# Mutating an antibody Fv against a lasso peptide biosynthesis B2 protein

The starting design was an antibody Fv of 221 residues, and it had no well-defined position on its target, a lasso peptide biosynthesis B2 protein from Actinomycetes (possibly a single domain of it). Every structure and binding effect described here was computed, not measured.

Target sequence: MSEPQVMSVDHAAYSVRERVAARCVVRVARILAKRPPRQLRTVVAMLGRGARPATYDEVSRARSAVVNANWLCAGPKGCLPRSIATVLLCRLRGTVPTWCVGVRALPPFGAHAWVAAEGRDVDEPFPPGYHHILISVGPATKERTMP

Starting design: VH: QVQLQQSDAELVKPGASVKISCKASGYTFNVMLIHWVKQKPEQGLEWIGYIADTLDETKYNEKFKGKATLTADKSSSTAYMQLNSLTSEDSAVYFCKMGPAGYWGQGTTLTVSS VL: DIVMTQSQKFMSTSLGNRVSVTCKASQNVGAAVAWFQQKPGQSPKTLIYSASSRVSGVPDRFTGSGSGTDFTLTINNVQSEDLAEYFCQQYLSSPSTFGGGTKLEIK

Modelled complex:
């Protein structure tokens, strides 16, 4: 008997250690999110040193843990701390995603921050070309294509 | 509704510098992203660069490094492009536009003549 | 640099016809392509962004299609006011680049 994946997040899929780590990185990310963009770019670049590129699934799991740890990171205004926390959590696991900041290609501009892996934006609802990427830090991919 | 108002046409001598302004209105957004584009008759459109002041990001087409300098004043919602060491090749219409695919200013005609 | 090529420099058509303006990118640009219309003596006007998304206020006879390297702007039921030059632009990679333009003439 299968159950809806959307309605019942399996809390057993996140250990106590994972939940605590996610809460910690969210707190750090909220502090970091107040810093100027140039400093954030530098921090994210430094975090990637010595880490292997994360896979899509690794980034998606980290991002989901961050969203589950803090409802503010789940909302539309939480994209910057969400993206930074996802980078931090991946780094604790020895990996690094690509960190992206951009704006909607057409006004009205909303600044948006997200993460990508393997040339794909991770768990973002927007169609390809919706955002103009202004900052991209992390592993380069062979091809930046959208399905 | 977003509007971009550019400064008036300029007639200048070779070797001079000019600063073209682009004021955004109808815009309540924290990120000011202004692209600059050059158009000469029969030569099409050339991208000069952009400035996203709130993100501390400025990018230039390599062809225009040293020729163009992009700045912005967030308090007045105005972007500026300075063109240096002007020659007849710099005579063109210059547009600002809001974002990569956004609204265009009315254009500023620059004529460099001795 | 990513080169955007519009192979047709001029196109001529009659009122009510369907025309397609093509644009080819030298590298994969995903869907980060915009189309502009420039009427004589005017500044450009954005018609399409994200390859196929129509800007509010643009007539629905203008449609964009394509992804990757091949892009098309289609004008259905051509009207006299569609006399203009049409440009594509990629905004995926710096420097952002424009096609050379396609001038549409109405017979």
């Amino acid at each position: 008997m299968s159950e809806p994946q959307v309605m019942s997040v399996d809390h057993a899929a996140y250990s106590v250690r994972e939940r605590v780590a996610a809460r910690c990185v969210v707190r750090v990310a909220r502090i970091l999110a107040k810093r100027p963009p140039r400093q954030l770019r530098t921090v994210v670049a430094m975090l990637g040193r010595g880490a292997r590129p994360a896979t899509y699934d690794e980034v998606s799991r980290a991002r989901s843990a961050v969203v589950n740890a803090n409802w503010l990171c789940a909302g539309p205004k939480g994209c910057l701390p969400r993206s930074i926390a996802t980078v931090l959590l991946c780094r604790l696991r020895g990996t690094v995603p690509t960190w992206c900041v951009g704006v909607r290609a057409l006004p009205p501009f909303g600044a948006h921050a997200w993460v990508a892996a393997e040339g794909r934006d991770v768990d973002e609802p927007f169609p390809p070309g919706y955002h103009h990427i202004l900052i991209s830090v992390g592993p380069a991919t062979k091809e930046r294509t959208m399905p | 509704q977003v509007q971009l108002q550019q400064s008036d046409a300029e007639l200048v001598k070779p070797g001079a510098s000019v600063k073209i302004s682009c004021k955004a209105s109808g815009y309540t957004f924290n990120v000011m992203l202004i692209h600059w584009v050059k158009q000469k008759p029969e030569q099409g459109l050339e991208w000069i660069g952009y400035i996203a002041d709130t993100l501390d990001e400025t990018k230039y087409n390599e062809k225009f490094k040293g020729k163009a300098t992009l700045t912005a004043d967030k308090s007045s919602s105005t972007a500026y492009m300075q063109l240096n060491s002007l020659t007849s090749e710099d005579s063109a219409v210059y547009f600002c536009k809001m974002g990569p695919a956004g609204y265009w200013g009315q254009g500023t005609t620059l004529t460099v003549s001795s | 640099d990513i080169v955007m090529t519009q192979s047709q420099k001029f196109m001529s058509t009659s009122l009510g016809n369907r025309v397609s303006v093509t644009c080819k990118a030298s590298q994969n640009v995903g869907a980060a392509v915009a189309w502009f219309q420039q009427k004589p003596g005017q500044s450009p006007k954005t018609l399409i962004y994200s390859a196929s998304s129509r800007v509010s206020g643009v007539p629905d006879r203008f449609t964009g299609s394509g992804s990757g390297t091949d892009f098309t702007l289609t004008i259905n039921n051509v009207q006299s006011e569609d006399l203009a030059e049409y440009f594509c632009q990629q905004y995926l990679s710096s420097p952002s680049t424009f096609g050379g333009g396609t001038k549409l003439e109405i017979k």

The prefixes H: and L: mark the antibody's heavy and light chains, and unprefixed residues belong to the target. Numbering runs sequentially along each chain and follows no antibody convention. Each design was built on, and compared with, the best one so far, called the incumbent.

## L:Y91L

This mutation replaced a tyrosine in CDR-L3 with leucine, giving up the aromatic ring and its hydroxyl. With the starting pose uncertain, L:Y91 had no assignable contacts. The predicted result was that binding deteriorated. The mutant had no settled pose either, so the loss had no structural explanation, and the starting design remained the incumbent.

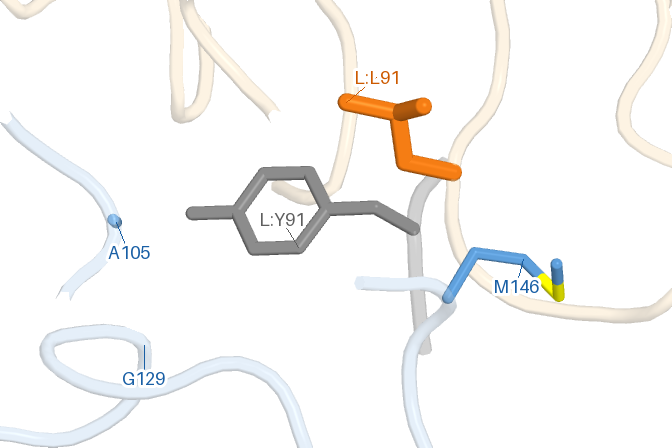
L:Y91L is shown near target A105, G129 and M146, with the old side chain in gray, the new one in orange and target residues in blue. Dashes in these pictures mark polar contacts in a single prediction; the discussion ignores those that don't recur across predictions.

## L:V55I

In CDR-L2, L:V55, whose partners were likewise unknown, was lengthened by one carbon to isoleucine. With L:V55I in place, predicted binding fell. The pose stayed unresolved, leaving no contacts to account for the change, and valine was kept.

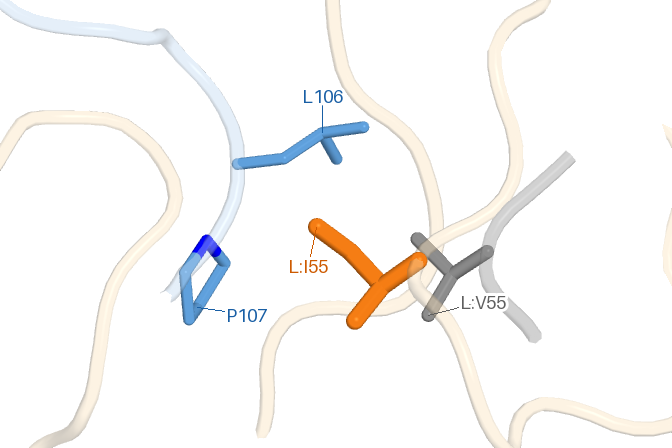
L:V55I is shown with target L106 and P107.

## H:L33W

H:L33 in CDR-H1, also without known contacts, became tryptophan, the largest aromatic residue. The incumbent was predicted to be the better binder of the two. An indole ring offers more surface to bury but needs more room, and without a reliable pose there was no telling whether crowding was responsible.

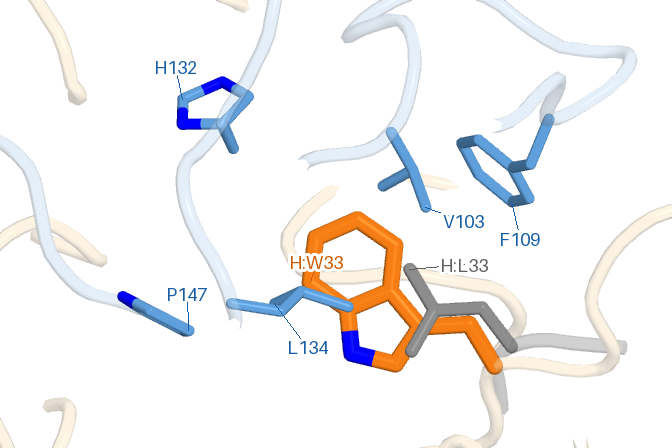
H:L33W is shown with target V103, F109, H132 and L134.

## H:L33S

The same leucine, its partners still undefined, was changed to the small, polar serine. This variant was computed to engage the target less strongly than the incumbent did. It produced no dependable pose and was set aside.

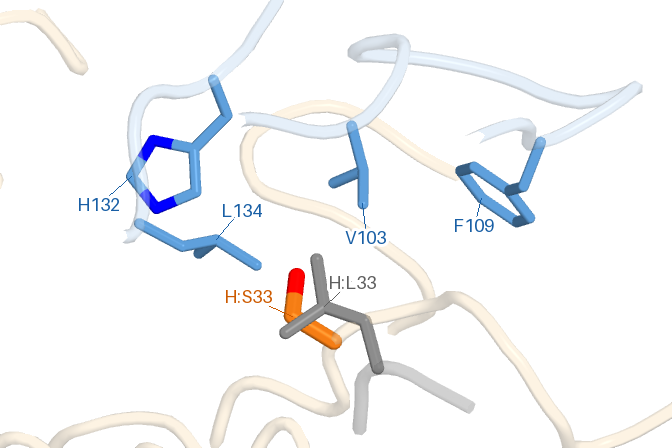
H:L33S is shown with target V103, F109, H132 and L134.

## H:L33A

Alanine shortened H:L33 without adding a polar group. The mutant looked like a step backward in the prediction, again with no settled pose. Leucine had thus outperformed larger, smaller and more polar replacements and was retained. The position may have suited a medium-sized hydrophobic side chain, although no contacts were available to support that inference.

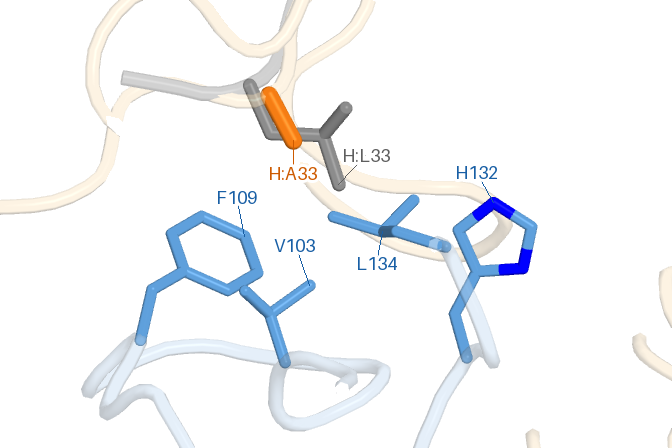
H:L33A is shown with target V103, F109, H132 and L134.

## H:P100I

This mutation exchanged a proline in CDR-H3, which had no assignable partners, for isoleucine. The outcome was a large improvement in predicted binding, and the design became the incumbent.

The Fv now had a defined pose. H:I100 packed against A105, in a target loop, and H132, on a strand, and its backbone hydrogen-bonded to the backbone of A105. Proline lacks an amide hydrogen and restricts the shape of a loop, so replacing it probably let CDR-H3 fit the target more closely while supplying a branched hydrophobic side chain. The backbone and side-chain effects could not be separated.

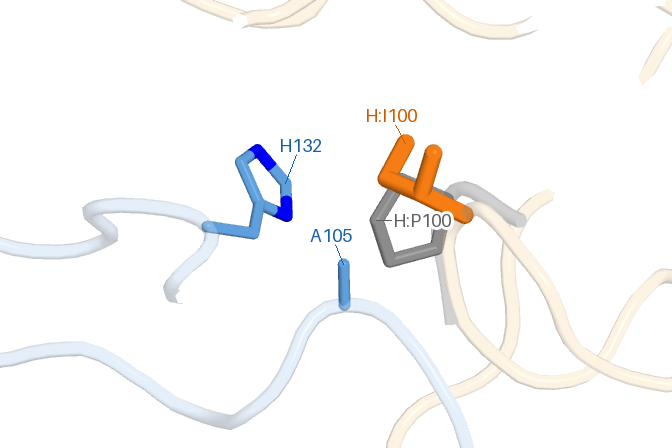
H:P100I is shown with target A105 and H132.

## H:A52Y

H:A52 in CDR-H2 only grazed L134, and the mutation put a tyrosine in its place. With H:A52Y, predicted binding fell sharply.

The new ring packed against V103 and L134, but H:D56 lost a salt bridge to R38 in the target's helix. The bulky side chain may have displaced CDR-H2, so that added local contact came at the expense of the wider fit. Alanine stayed.

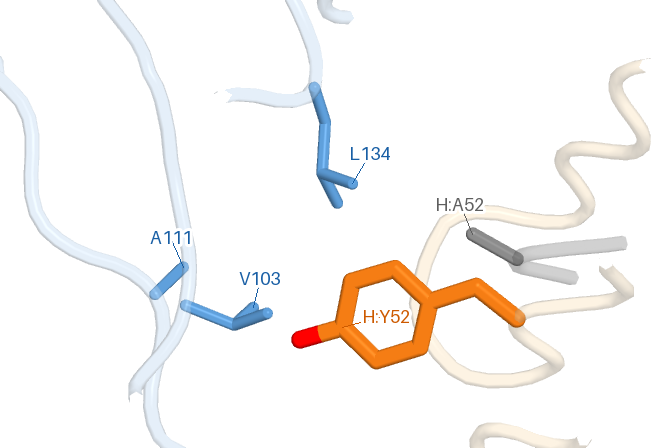
H:A52Y is shown with target V103, A111 and L134.

## H:E57V

H:E57, also in CDR-H2, formed a salt bridge with R41 and was replaced by the uncharged valine. The incumbent was predicted to be outperformed, and the mutation was carried forward alongside H:P100I.

H:V57 packed against I135, while H:L33 gained contact with L134 and H:D56 with P37. The backbone hydrogen bond from H:I100 to A105 disappeared, as did the packing of L:Y91 on A105. A salt bridge near solvent often yields little net energy, because both charges must shed water to form it. Closer packing on the hydrophobic strand probably outweighed the losses.

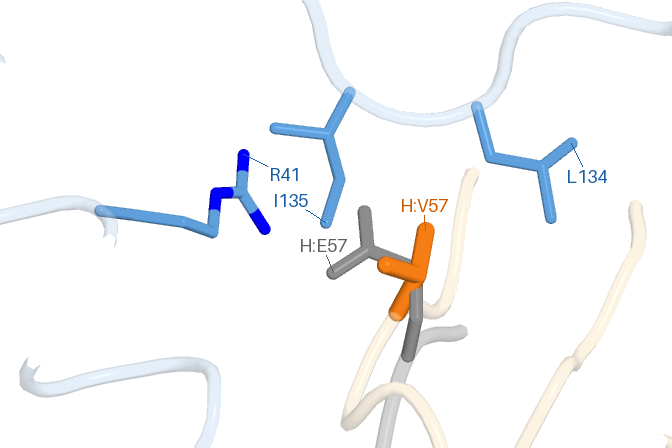
H:E57V is shown with target R41, L134 and I135.

## L:S96N

L:S96 in CDR-L3 made no consistent contact with the target and was changed to asparagine. The variant was predicted to engage the target more strongly than the incumbent did, and it took over that role with both heavy-chain mutations retained.

L:N96 hydrogen-bonded to H132. Asparagine reaches farther than serine, and its amide can donate or accept a hydrogen bond, which likely made it a good partner for the histidine.

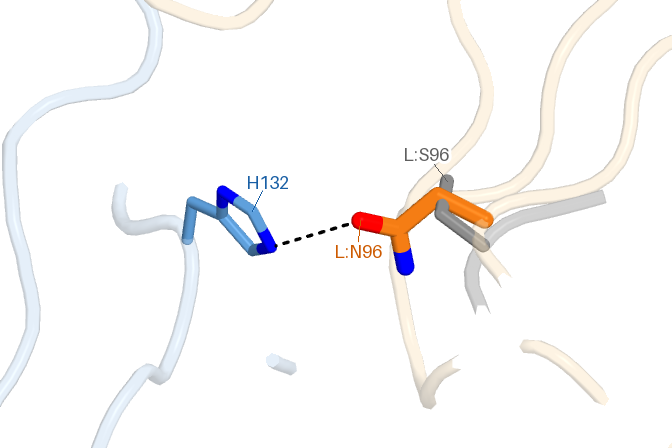
L:S96N is shown with target H132.

## H:V31A

H:V31 in CDR-H1 packed against the strand residues V103 and A111, and alanine trimmed it to a single methyl group. In the prediction, this mutant looked like a large step backward.

H:A31 merely brushed F109. H:L33 lost its contact with V103 and L:N96 its hydrogen bond to H132, and the return of the backbone bond between H:I100 and A105 did not compensate. The valine, which was kept, seemed to fill a hydrophobic space that helped seat both chains.

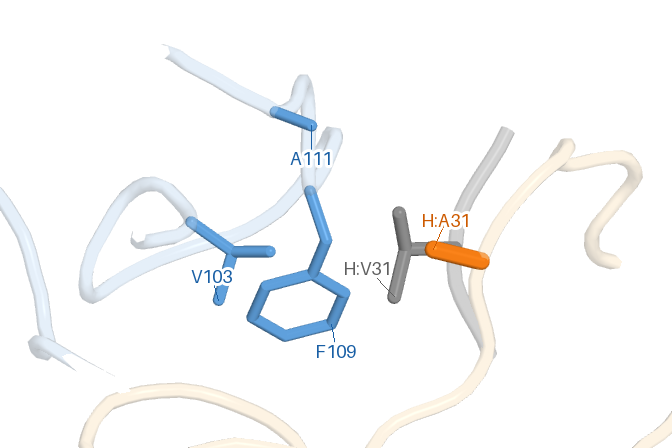
H:V31A is shown with target V103, F109 and A111.

## H:L55F

H:L55 in CDR-H2 packed against V101 and hydrogen-bonded through its backbone to R41. It was enlarged to phenylalanine. Predicted binding deteriorated, and the incumbent stood.

H:F55 kept those interactions and also reached V103, A111 and L134, while H:V31 gained contact with F109. However, H:L33 came away from V103, and both H:I100 and L:Y49 came away from A105. The ring apparently competed for surface that CDR-H1 already covered and shifted the Fv off the A105 loop.

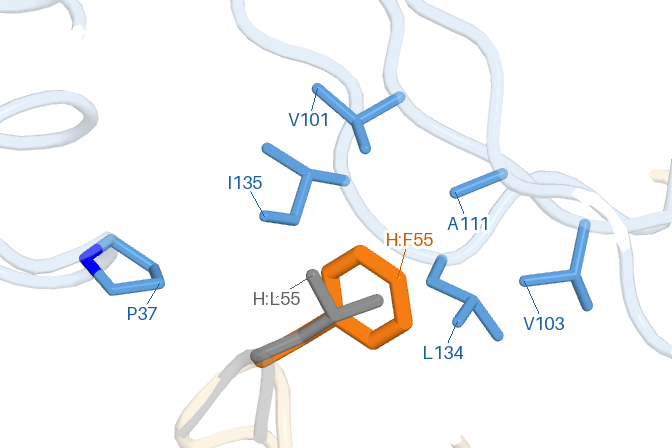
H:L55F is shown with target V101, V103, A111 and L134.

## L:Y49N

L:Y49, a framework residue just before CDR-L2, lay against A105 and L106. With the smaller, polar asparagine in its place, predicted binding dropped steeply.

L:N49 touched only L106. L:V55 picked up contact with L106, L:S50 moved its hydrogen bond from the backbone of P128 to that of G129, and L:N96 lost its bond to H132. The broad tyrosine ring had probably supported the target loop and kept the light chain in register, and it was retained.

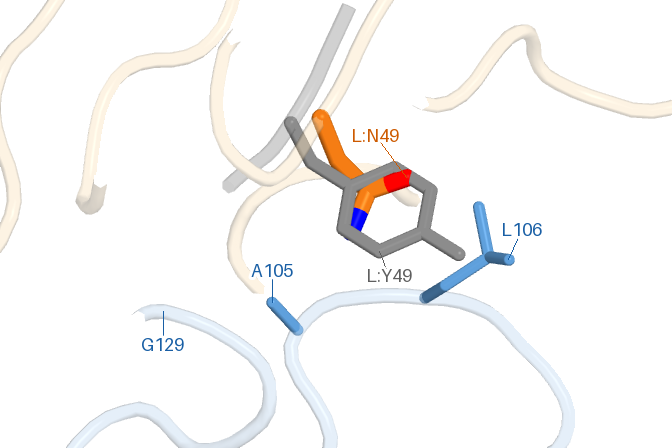
L:Y49N is shown with target A105, L106 and G129.

## L:G30R

L:G30 in CDR-L1 had no regular contact with the target and was replaced by the long, positively charged arginine. The mutant was predicted to roughly match the incumbent, which therefore stayed.

L:R30 made only glancing contact with G119, D121 and P128, and no salt bridge to D121 formed. At the rim of the interface, the side chain probably remained mobile and surrounded by water, contributing little.

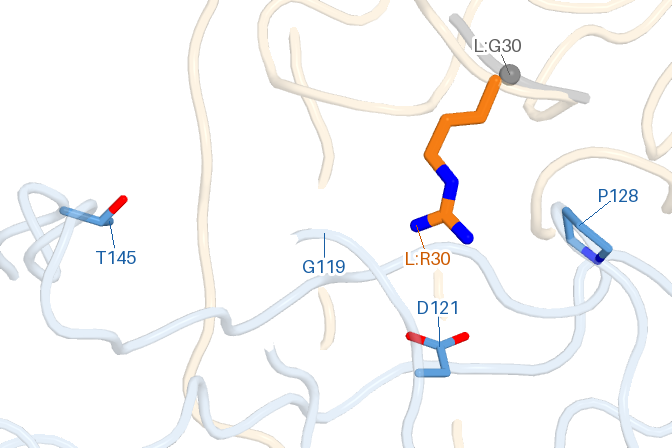
L:G30R is shown with target G119, D121 and P128.

## L:N96I

This mutation replaced the asparagine that hydrogen-bonded to H132 with isoleucine, similar in size but nonpolar. The variant was computed to engage the target less strongly than the incumbent did.

L:I96 had only marginal contact with H132 and could offer no side-chain hydrogen bond. Since asparagine had surpassed both serine and isoleucine, the position appeared to need polarity together with sufficient reach. L:N96 was kept.

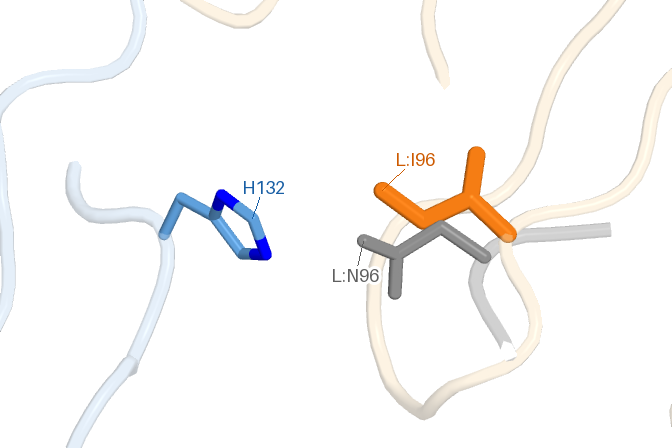
L:N96I is shown with target H132.

## H:D56I

H:D56 in CDR-H2 packed against P37 and formed a backbone hydrogen bond to R41. It was changed to isoleucine. By prediction, the mutant looked like a step backward and was not adopted.

H:I56 made no lasting contact with the target, and H:L33 lost L134, although H:I100 regained its backbone bond to A105. Aspartate may have suited both the shape of the CDR-H2 turn and the positive charge of the nearby helix. Removing a charge had helped next door at position 57, but there the new side chain had found a hydrophobic partner.

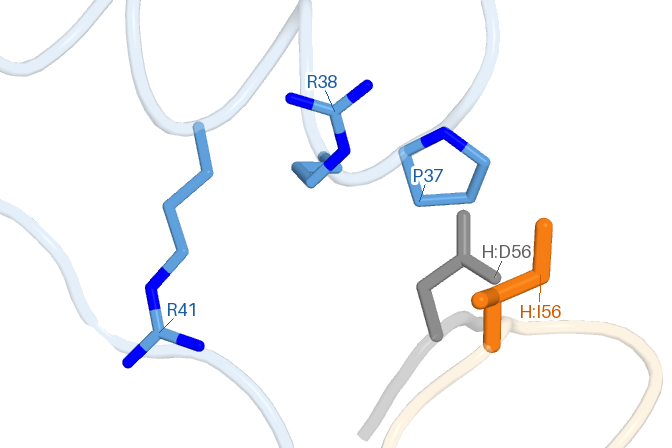
H:D56I is shown with target P37, R38 and R41.

## The resulting design

The best design overall was H:E57V/H:P100I/L:S96N. It was predicted to bind far better than the starting design, and its interface was modelled with confidence.

Final sequence: VH: QVQLQQSDAELVKPGASVKISCKASGYTFNVMLIHWVKQKPEQGLEWIGYIADTLDVTKYNEKFKGKATLTADKSSSTAYMQLNSLTSEDSAVYFCKMGIAGYWGQGTTLTVSS VL: DIVMTQSQKFMSTSLGNRVSVTCKASQNVGAAVAWFQQKPGQSPKTLIYSASSRVSGVPDRFTGSGSGTDFTLTINNVQSEDLAEYFCQQYLSSPNTFGGGTKLEIK

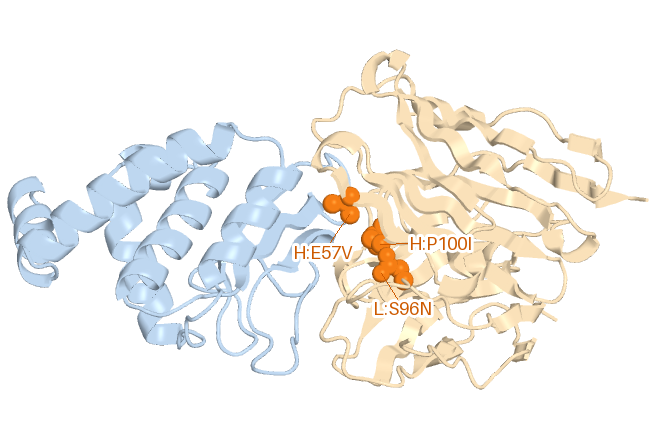
The whole final complex is shown with the target in pale blue, the binder in pale orange and the side chains that differ from the start as orange spheres.

## What this target wants from a binder

The predictions favored medium-sized aliphatic side chains over the target's hydrophobic strands. H:V31 covered V103 and A111, H:L33 covered V103 and L134, H:L55 met V101, and H:V57 met I135. Beside them, a small residue was preferred at H:A52 and aspartate at H:D56, where CDR-H2 met P37 and R41 of the helix.

The loop from A105 to F109 was held from several sides. The predictions favored isoleucine over proline at H:I100 and the aromatic ring of L:Y49 against A105 and L106. H:A101 supplied a backbone hydrogen bond to A105, while H:F29, H:M98 and H:Y103 packed on F109, although these positions were never varied.

H132 received packing from H:Y50, H:I100 and L:Y91 and a hydrogen bond from L:N96, where an amide side chain did best. L:S50 and L:Y91 added hydrogen bonds to the backbone of P128 and G129, respectively.

The predictions disfavored large aromatic rings at heavy-chain positions 33, 52 and 55, smaller replacements for H:V31, H:L33, L:Y49 and L:Y91, and isoleucine in place of H:D56, L:V55 or L:N96. A charge added at the rim brought no predicted benefit. Overall, they favored side chains that filled the available space without displacing their neighbors.